# Mutating a nanobody against a PqqD family protein

Our target was a PqqD family protein from Azohydromonas: MGTTSPGSPGMIVREVDGELLVLDTASNHIHQLNRTASIVWRMCREGADPPAIAAALAADFTVDEALALADVQQTLQQLASLNLLSARA

We began with this nanobody: QVQLQESGGGLVQPGGSLRLSCAASGDSFSSYTMGWYRQAPGHQRELVAVKLTNGYTLYTESVKGRFTISRDNARKMVYLQMNSLKPEDTAVYYCNASKSNGGITPIGGGDYWGQGTQVTVSS

Folding the sequences together gives this model.
């Protein structure tokens, strides 16, 4: 995930029952992130790399860390394809 | 795969009511996020109401308290009860089914749309 340009469209984030709703204010698209995707998104924006995120998920959900890493990478790929990582802060 | 068919639109006076129906065919209906969208001439399609798989319901602010989305998984039906209709509610209303990928559901981003049903609120 690379550095975003200044002036990228903002996002409005609301949490409902441990899940995030992310509104892209430029497109008015809303994305529902389930609990694991919400953790991935928050930790990525805080600067964690995929192995660190996978370790957190493996501990929280009692799953194998290698499988968690694969899931994290898939989630990050989807977040990137939806342009939800452009404002890494 | 799911196919969606809307019905129940029509012409109604301000203050009136309509109930839209969306019949789904196909498997796994209960796993889709179902919602209603609308598009007026010259405007972008906008969210009206969506019923999330976790049970939470979202409404656009202009319809809160007037519209109610409901869902019957056994009959594969989604409904939109529209009360206290106003001229600004005039639009083609679309049913949408959205699927999760990677734990993320793009609300209104799925490929499964109905054909639309026209609602016209006019005196």
């Amino acid at each position: 995930m690379g550095t975003t340009s200044p002036g990228s469209p903002g996002m409005i984030v609301r949490e409902v029952d441990g899940e995030l709703l992310v509104l892209d204010t430029a497109s008015n698209h809303i994305h529902q992130l389930n609990r694991t995707a919400s953790i991935v998104w928050r930790m990525c924006r805080e600067g964690a790399d995929p192995p660190a995120i996978a370790a957190a998920l493996a501990a929280d959900f009692t799953v194998d860390e290698a499988l968690a890493l694969a899931d994290v990478q898939q989630t990050l790929q989807q977040l990137a394809s939806l342009n939800l990582l452009s404002a890494r802060a | 795969q799911v196919q969606l068919q809307e019905s129940g639109g029509g012409l109604v006076q301000p203050g009136g009511s309509l109930r839209l129906s969306c019949a789904a065919s196909g498997d796994s209906f209960s796993s889709y996020t179902m919602g209603w969208y609308r598009q007026a001439p010259g405007h972008q399609r906008e969210l009206v109401a969506v019923k999330l798989t976790n049970g939470y319901t979202l409404y656009t602010e202009s319809v809160k308290g007037r519209f109610t989305i409901s869902r019957d998984n056994a009959r594969k039906m989604v409904y939109l009860q529209m009360n206290s209709l106003k001229p600004e509610d005039t639009a083609v209303y679309y049913c949408n089914a959205s699927k999760s990928n990677g734990g993320i559901t793009p609300i209104g981003g799925g490929d499964y749309w109905g054909q639309g049903t026209q609602v016209t609120v006019s005196s």

Numbering runs sequentially along each chain, not by an antibody scheme, and residues belong to the nanobody unless assigned to the target. Every structure and every effect on binding came from computation, not experiment.

The site combined strands with a neighboring helical surface. In the CDR3 loop, Gly103, Thr105 and Ile107 paired backbone to backbone with target Asn34, Gln32 and Ile30, while Ile104 filled a largely hydrophobic patch. CDR2 lay against the target's strands.

## Round 1: Tyr56→Glu + Thr105→Leu

Tyr56 in CDR2 rested on target Val16, and Thr105 paired with target Gln32. Binding under these mutations was predicted to be severely impaired. No reliable pose emerged, so we could not apportion the blame.

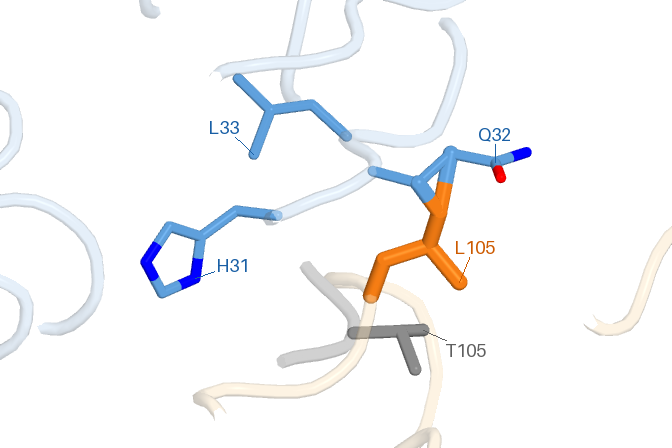
Thr105→Leu near target His31, Gln32 and Leu33, with the old side chain gray, the new one orange and target residues blue. Only one of the repeated predictions is pictured each time, with dashes for its possible hydrogen bonds; the description keeps to bonds found in a majority of the models.

## Round 2: Tyr56→Phe

This removed only the hydroxyl from the ring on target Val16. The computed effect on binding was essentially null, and tyrosine stayed. Phenylalanine touched target Val16 and Asp17, and Thr53 gained a hydrogen bond to target Gln32. The hydroxyl seemed dispensable here.

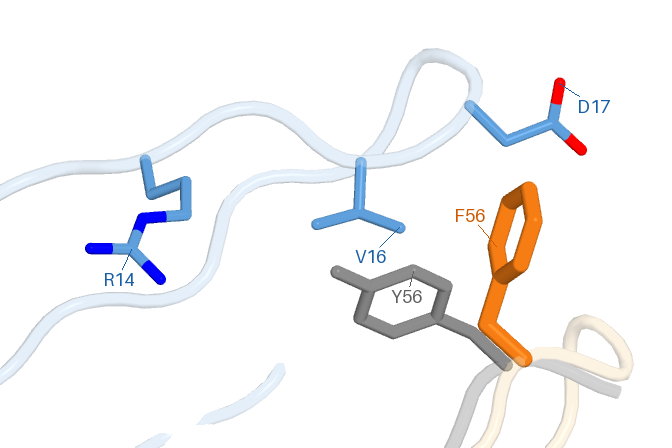
Tyr56→Phe beside target Arg14, Val16 and Asp17.

## Round 3: Tyr56→Arg

A positive side chain replaced that same ring. The prediction: strongly unfavorable. The complex could not be placed with confidence, perhaps because target Val16 needed a nonpolar partner and nearby target Arg14 repelled the charge.

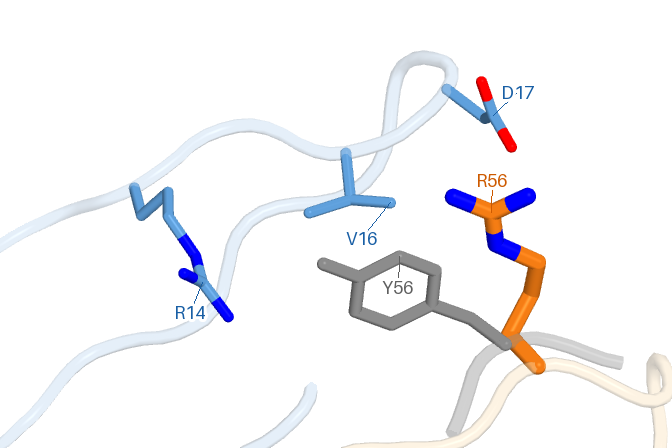
Tyr56→Arg laid onto the earlier pose, beside target Arg14, Val16 and Asp17.

## Round 4: Ile107→Leu

Ile107 met target Ile30 through both backbone pairing and packing. Predicted binding improved with leucine, making this the running best. Both contacts persisted, and Thr53 bonded to target Gln32. That bond had brought no gain in round 2, so moving the side chain's branch point may simply have eased the fit.

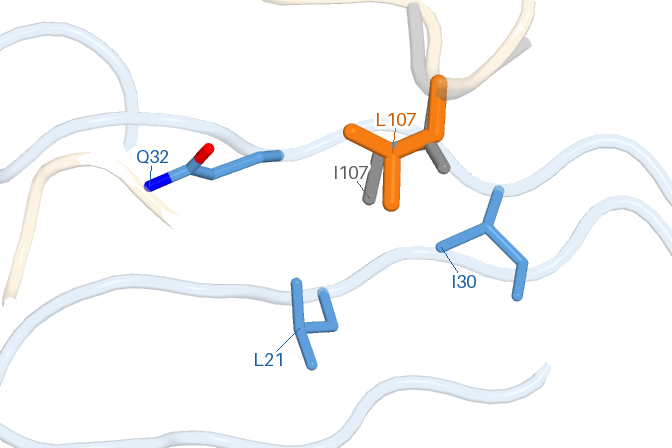
Ile107→Leu with target Leu21, Ile30 and Gln32.

## Round 5: Leu52→Phe + Leu107→Val

Leu52 in CDR2 lay against target Leu21 and Gln32, and Leu107 against target Ile30. The modelled effect on binding was strongly unfavorable. Both replacements kept their partners, but Thr53, Asn101 and Gly102 lost hydrogen bonds, suggesting a shift across the interface.

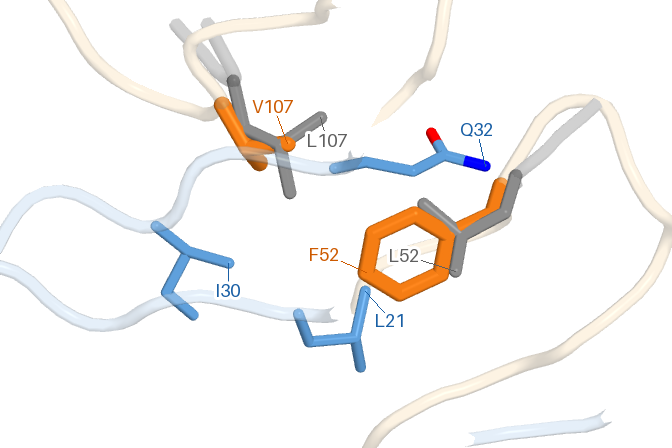
Leu107→Val and Leu52→Phe with target Leu21, Ile30 and Gln32.

## Round 6: Leu52→Phe + Leu58→Tyr + Asn101→Ile

Leu52 touched target Leu21 and Gln32, Leu58 in CDR2 grazed target Arg14 and Ile30, and Asn101 in CDR3 hydrogen-bonded to target Gln74 and Gln78. The computed verdict: much worse. There was no dependable pose, though losing asparagine's polar amide may have contributed.

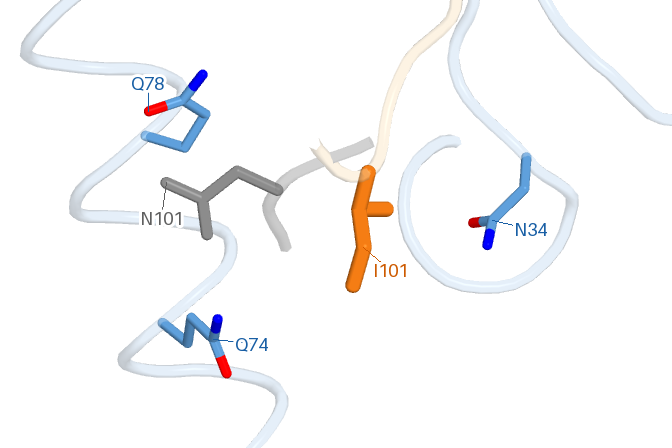
Asn101→Ile laid onto the earlier pose, near target Asn34, Gln74 and Gln78.

## Round 7: Leu58→Glu

Here an acid replaced the leucine skimming target Arg14 and Ile30. Binding was predicted to be greatly weakened, and the pose was uncertain. Any attraction to the arginine was possibly outweighed by placing a charge beside target Ile30.

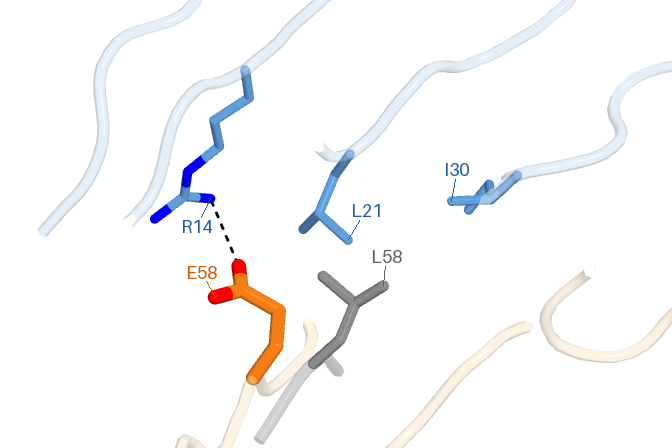
Leu58→Glu near target Arg14, Leu21 and Ile30.

## Round 8: Leu52→Phe + Ser100→Met + Gly102→Ala

Leu52 sat on target Leu21 and Gln32. In CDR3, Ser100 had no lasting partner, and the Gly102 backbone bonded to target Thr75. The expected effect on binding was highly unfavorable. Without a trustworthy structure, the cause stayed unresolved.

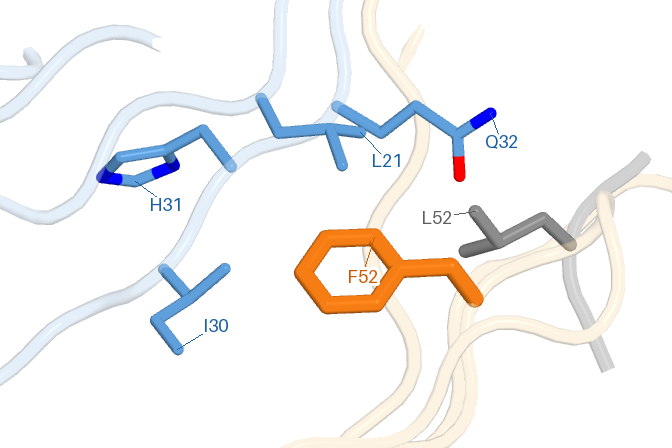
Leu52→Phe with target Leu21, Ile30, His31 and Gln32.

## Round 9: Leu52→Phe + Pro106→Thr + Leu107→Val

This repeated round 5 and also replaced Pro106, which leaned on target Leu82. The prediction against the running best: no real effect, so nothing was carried forward. Thr106 touched target His29 and hydrogen-bonded to target His31, while the Gly108 backbone bonded to target His29. Threonine alone separated this design from round 5, so it had offset a large loss, probably through those contacts.

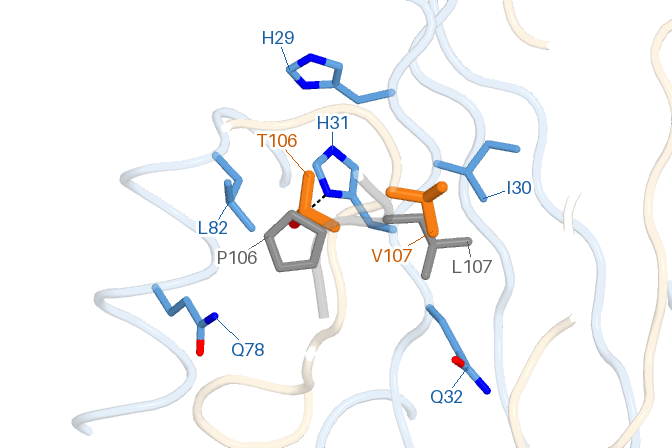
Pro106→Thr and Leu107→Val near target His29, Ile30, His31 and Leu82.

## Round 10: Asn54→Tyr + Gly103→Ala

Asn54 in CDR2 hydrogen-bonded to target Glu19, and Gly103 paired with target Asn34. Modelled binding was badly impaired, with no convincing pose. A lost polar contact, crowding at the glycine, or both could have been responsible.

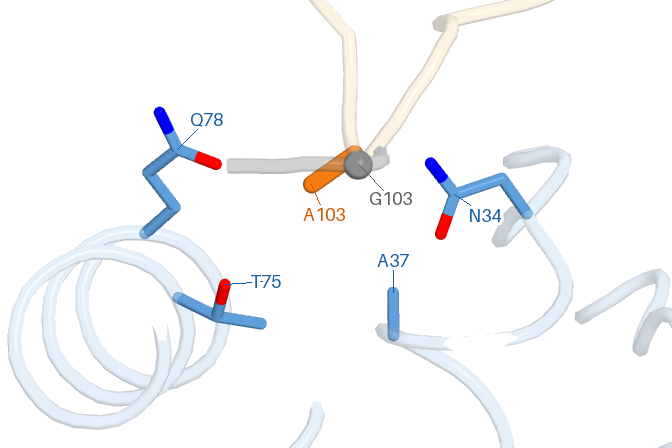
Gly103→Ala among target Asn34, Ala37, Thr75 and Gln78.

## Round 11: Gly102→Thr + Thr105→Arg

These residues bonded through their backbones to target Thr75 and Gln32, respectively. The predicted effect on binding was very unfavorable. No clear arrangement emerged; either larger side chain might have disturbed the loop's close approach.

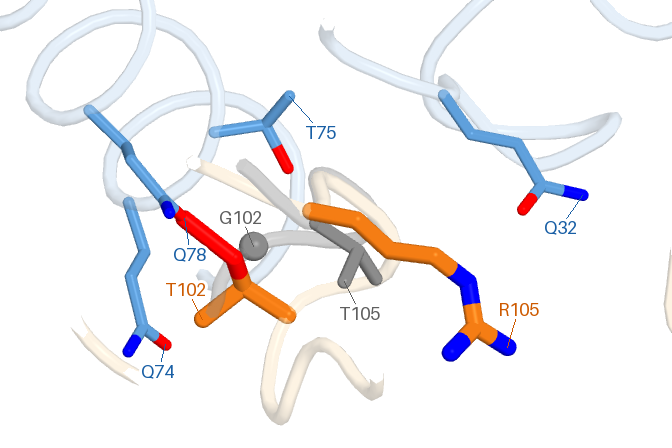
Thr105→Arg and Gly102→Thr with target Gln32, Gln74, Thr75 and Gln78.

## Round 12: Leu52→Phe

Now the leucine on target Leu21 and Gln32 changed by itself. The computed result: unfavorable. Phenylalanine kept only target Gln32, Thr53 lost its hydrogen bond, and Asn54 stopped packing against target Glu19. Despite a new bond from Thr105 to target Gln32, the ring apparently fitted these surroundings poorly.

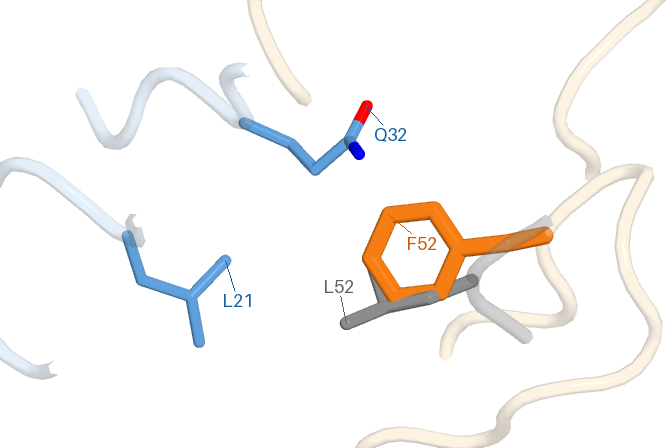
Leu52→Phe against target Leu21 and Gln32.

## Round 13: Leu52→Phe + Leu58→Tyr + Pro106→Thr

Leu52 contacted target Leu21 and Gln32, Leu58 brushed target Arg14 and Ile30, and Pro106 met target Leu82. Binding was predicted to be greatly improved, and all three mutations joined Leu107 in the running best.

Phe52 held both partners, Tyr58 settled on target Ile30, and Thr106 again engaged target His29 and His31. Framework residues Tyr37 and Gln44 bonded to the backbone of target Asn28 and Ala26, although Thr53 and Asn101 each lost a bond. Round 9 pointed to threonine as a likely contributor, but the shares of the two rings remained unknown.

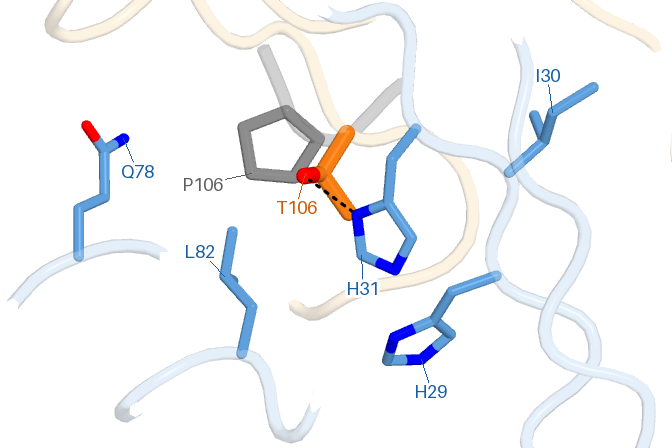
Pro106→Thr near target His29, His31 and Leu82.

## Round 14: Tyr56→Gly + Ile104→Met

Tyr56 now covered target Val16 and Leu21, while Ile104 nestled among target Leu33, Ala37, Gln78, Leu79 and Leu82. The computed effect on binding was strongly unfavorable. Glycine made no stable contact, and methionine traded target Leu82 for target Thr75. Either loss of hydrophobic packing could have mattered.

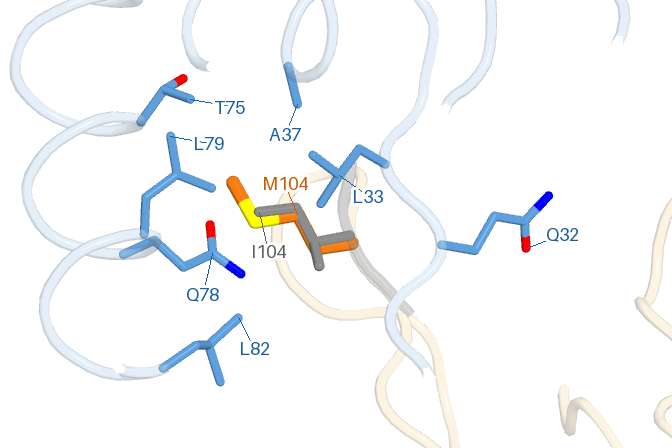
Ile104→Met among target Leu33, Ala37, Thr75, Gln78, Leu79 and Leu82.

## Round 15: Gly102→Ala + Asp111→Gly

By now Gly102 only grazed target Gln78, and Asp111 in CDR3 had no regular partner. The prediction: favorable, and both mutations entered the running best. Ala102 lay against target Gln78 and bonded through its backbone to target Thr75, while the Asn101 side chain engaged target Gln78. The methyl group may have seated the loop, though Gly111, still without a partner, could have helped indirectly.

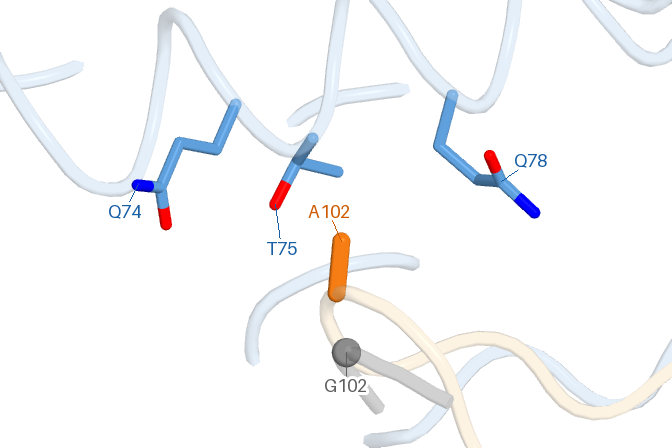
Gly102→Ala beside target Gln74, Thr75 and Gln78.

## Round 16: Gly103→Tyr

Gly103 paired with the backbone of target Asn34. Predicted binding under tyrosine was impaired. The pairing survived, and tyrosine reached target Thr36, Gln74 and Asp71, but Asn101 and Ala102 lost their bonds to target Gln78 and Thr75. The new contacts seemingly did not repay those losses.

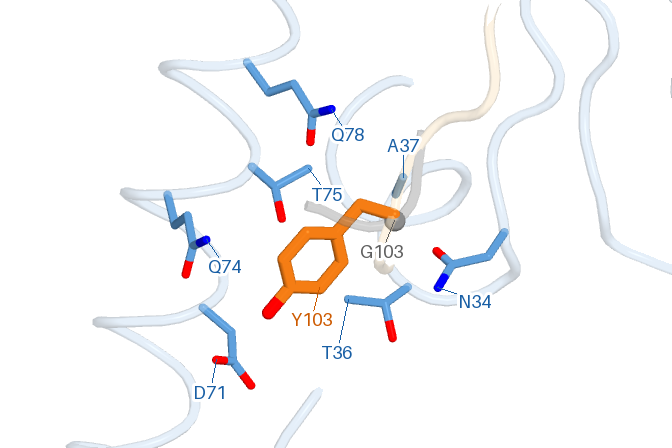
Gly103→Tyr near target Asn34, Thr36, Asp71 and Gln74.

## Round 17: Gly103→Gln

Flexible, polar glutamine took the same place opposite target Asn34. Its modelled effect on binding was unfavorable. It kept the pairing and bonded to target Thr75, yet Asn101 and Ala102 lost the same bonds as in round 16, suggesting that bulk here displaced its neighbors.

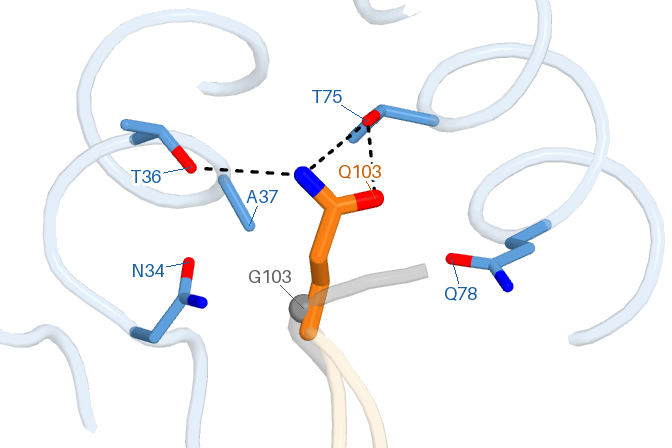
Gly103→Gln near target Asn34, Thr75 and Gln78.

## Leu52→Phe + Leu58→Tyr + Gly102→Ala + Pro106→Thr + Ile107→Leu + Asp111→Gly

The overall best came from round 15, with a confidently modelled interface and far better predicted binding than the start.

Its sequence was: QVQLQESGGGLVQPGGSLRLSCAASGDSFSSYTMGWYRQAPGHQRELVAVKFTNGYTYYTESVKGRFTISRDNARKMVYLQMNSLKPEDTAVYYCNASKSNAGITTLGGGGYWGQGTQVTVSS

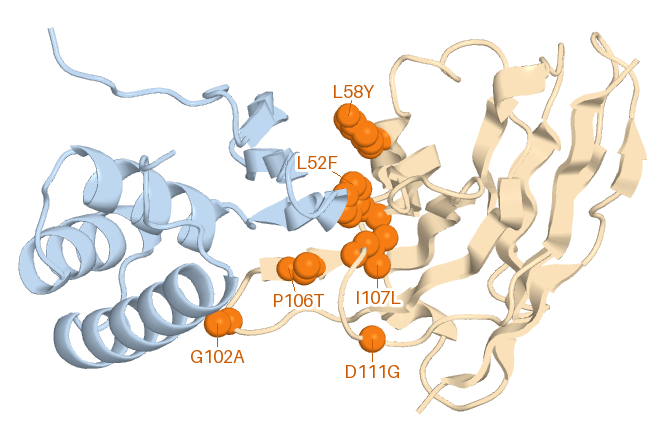
The final complex, with the target pale blue, the nanobody pale orange and side chains that differ from the start as orange spheres.

So what did this target want? The predictions favored a CDR3 whose backbone paired with target Ile30, Gln32 and Asn34, with hydrophobic Ile104 among target Leu33, Leu79 and Leu82. They favored threonine at 106 for the target's histidines, and leucine over isoleucine or valine at 107. Beside target Thr75 and Gln78, the preferred design had polar Asn101, small Ala102 and glycine at 103.

In CDR2, they favored an aromatic ring at 56 over target Val16, with Asn54 retained opposite target Glu19. Phe52 and Tyr58 succeeded only alongside Thr106, in a pose that also brought the framework against target Ala26 and Asn28.

They argued against arginine at 56, glutamate at 58, bulk at 103 and phenylalanine at 52 on its own. Extra contacts were not enough in themselves: what a side chain was predicted to add depended on what its neighbors could keep.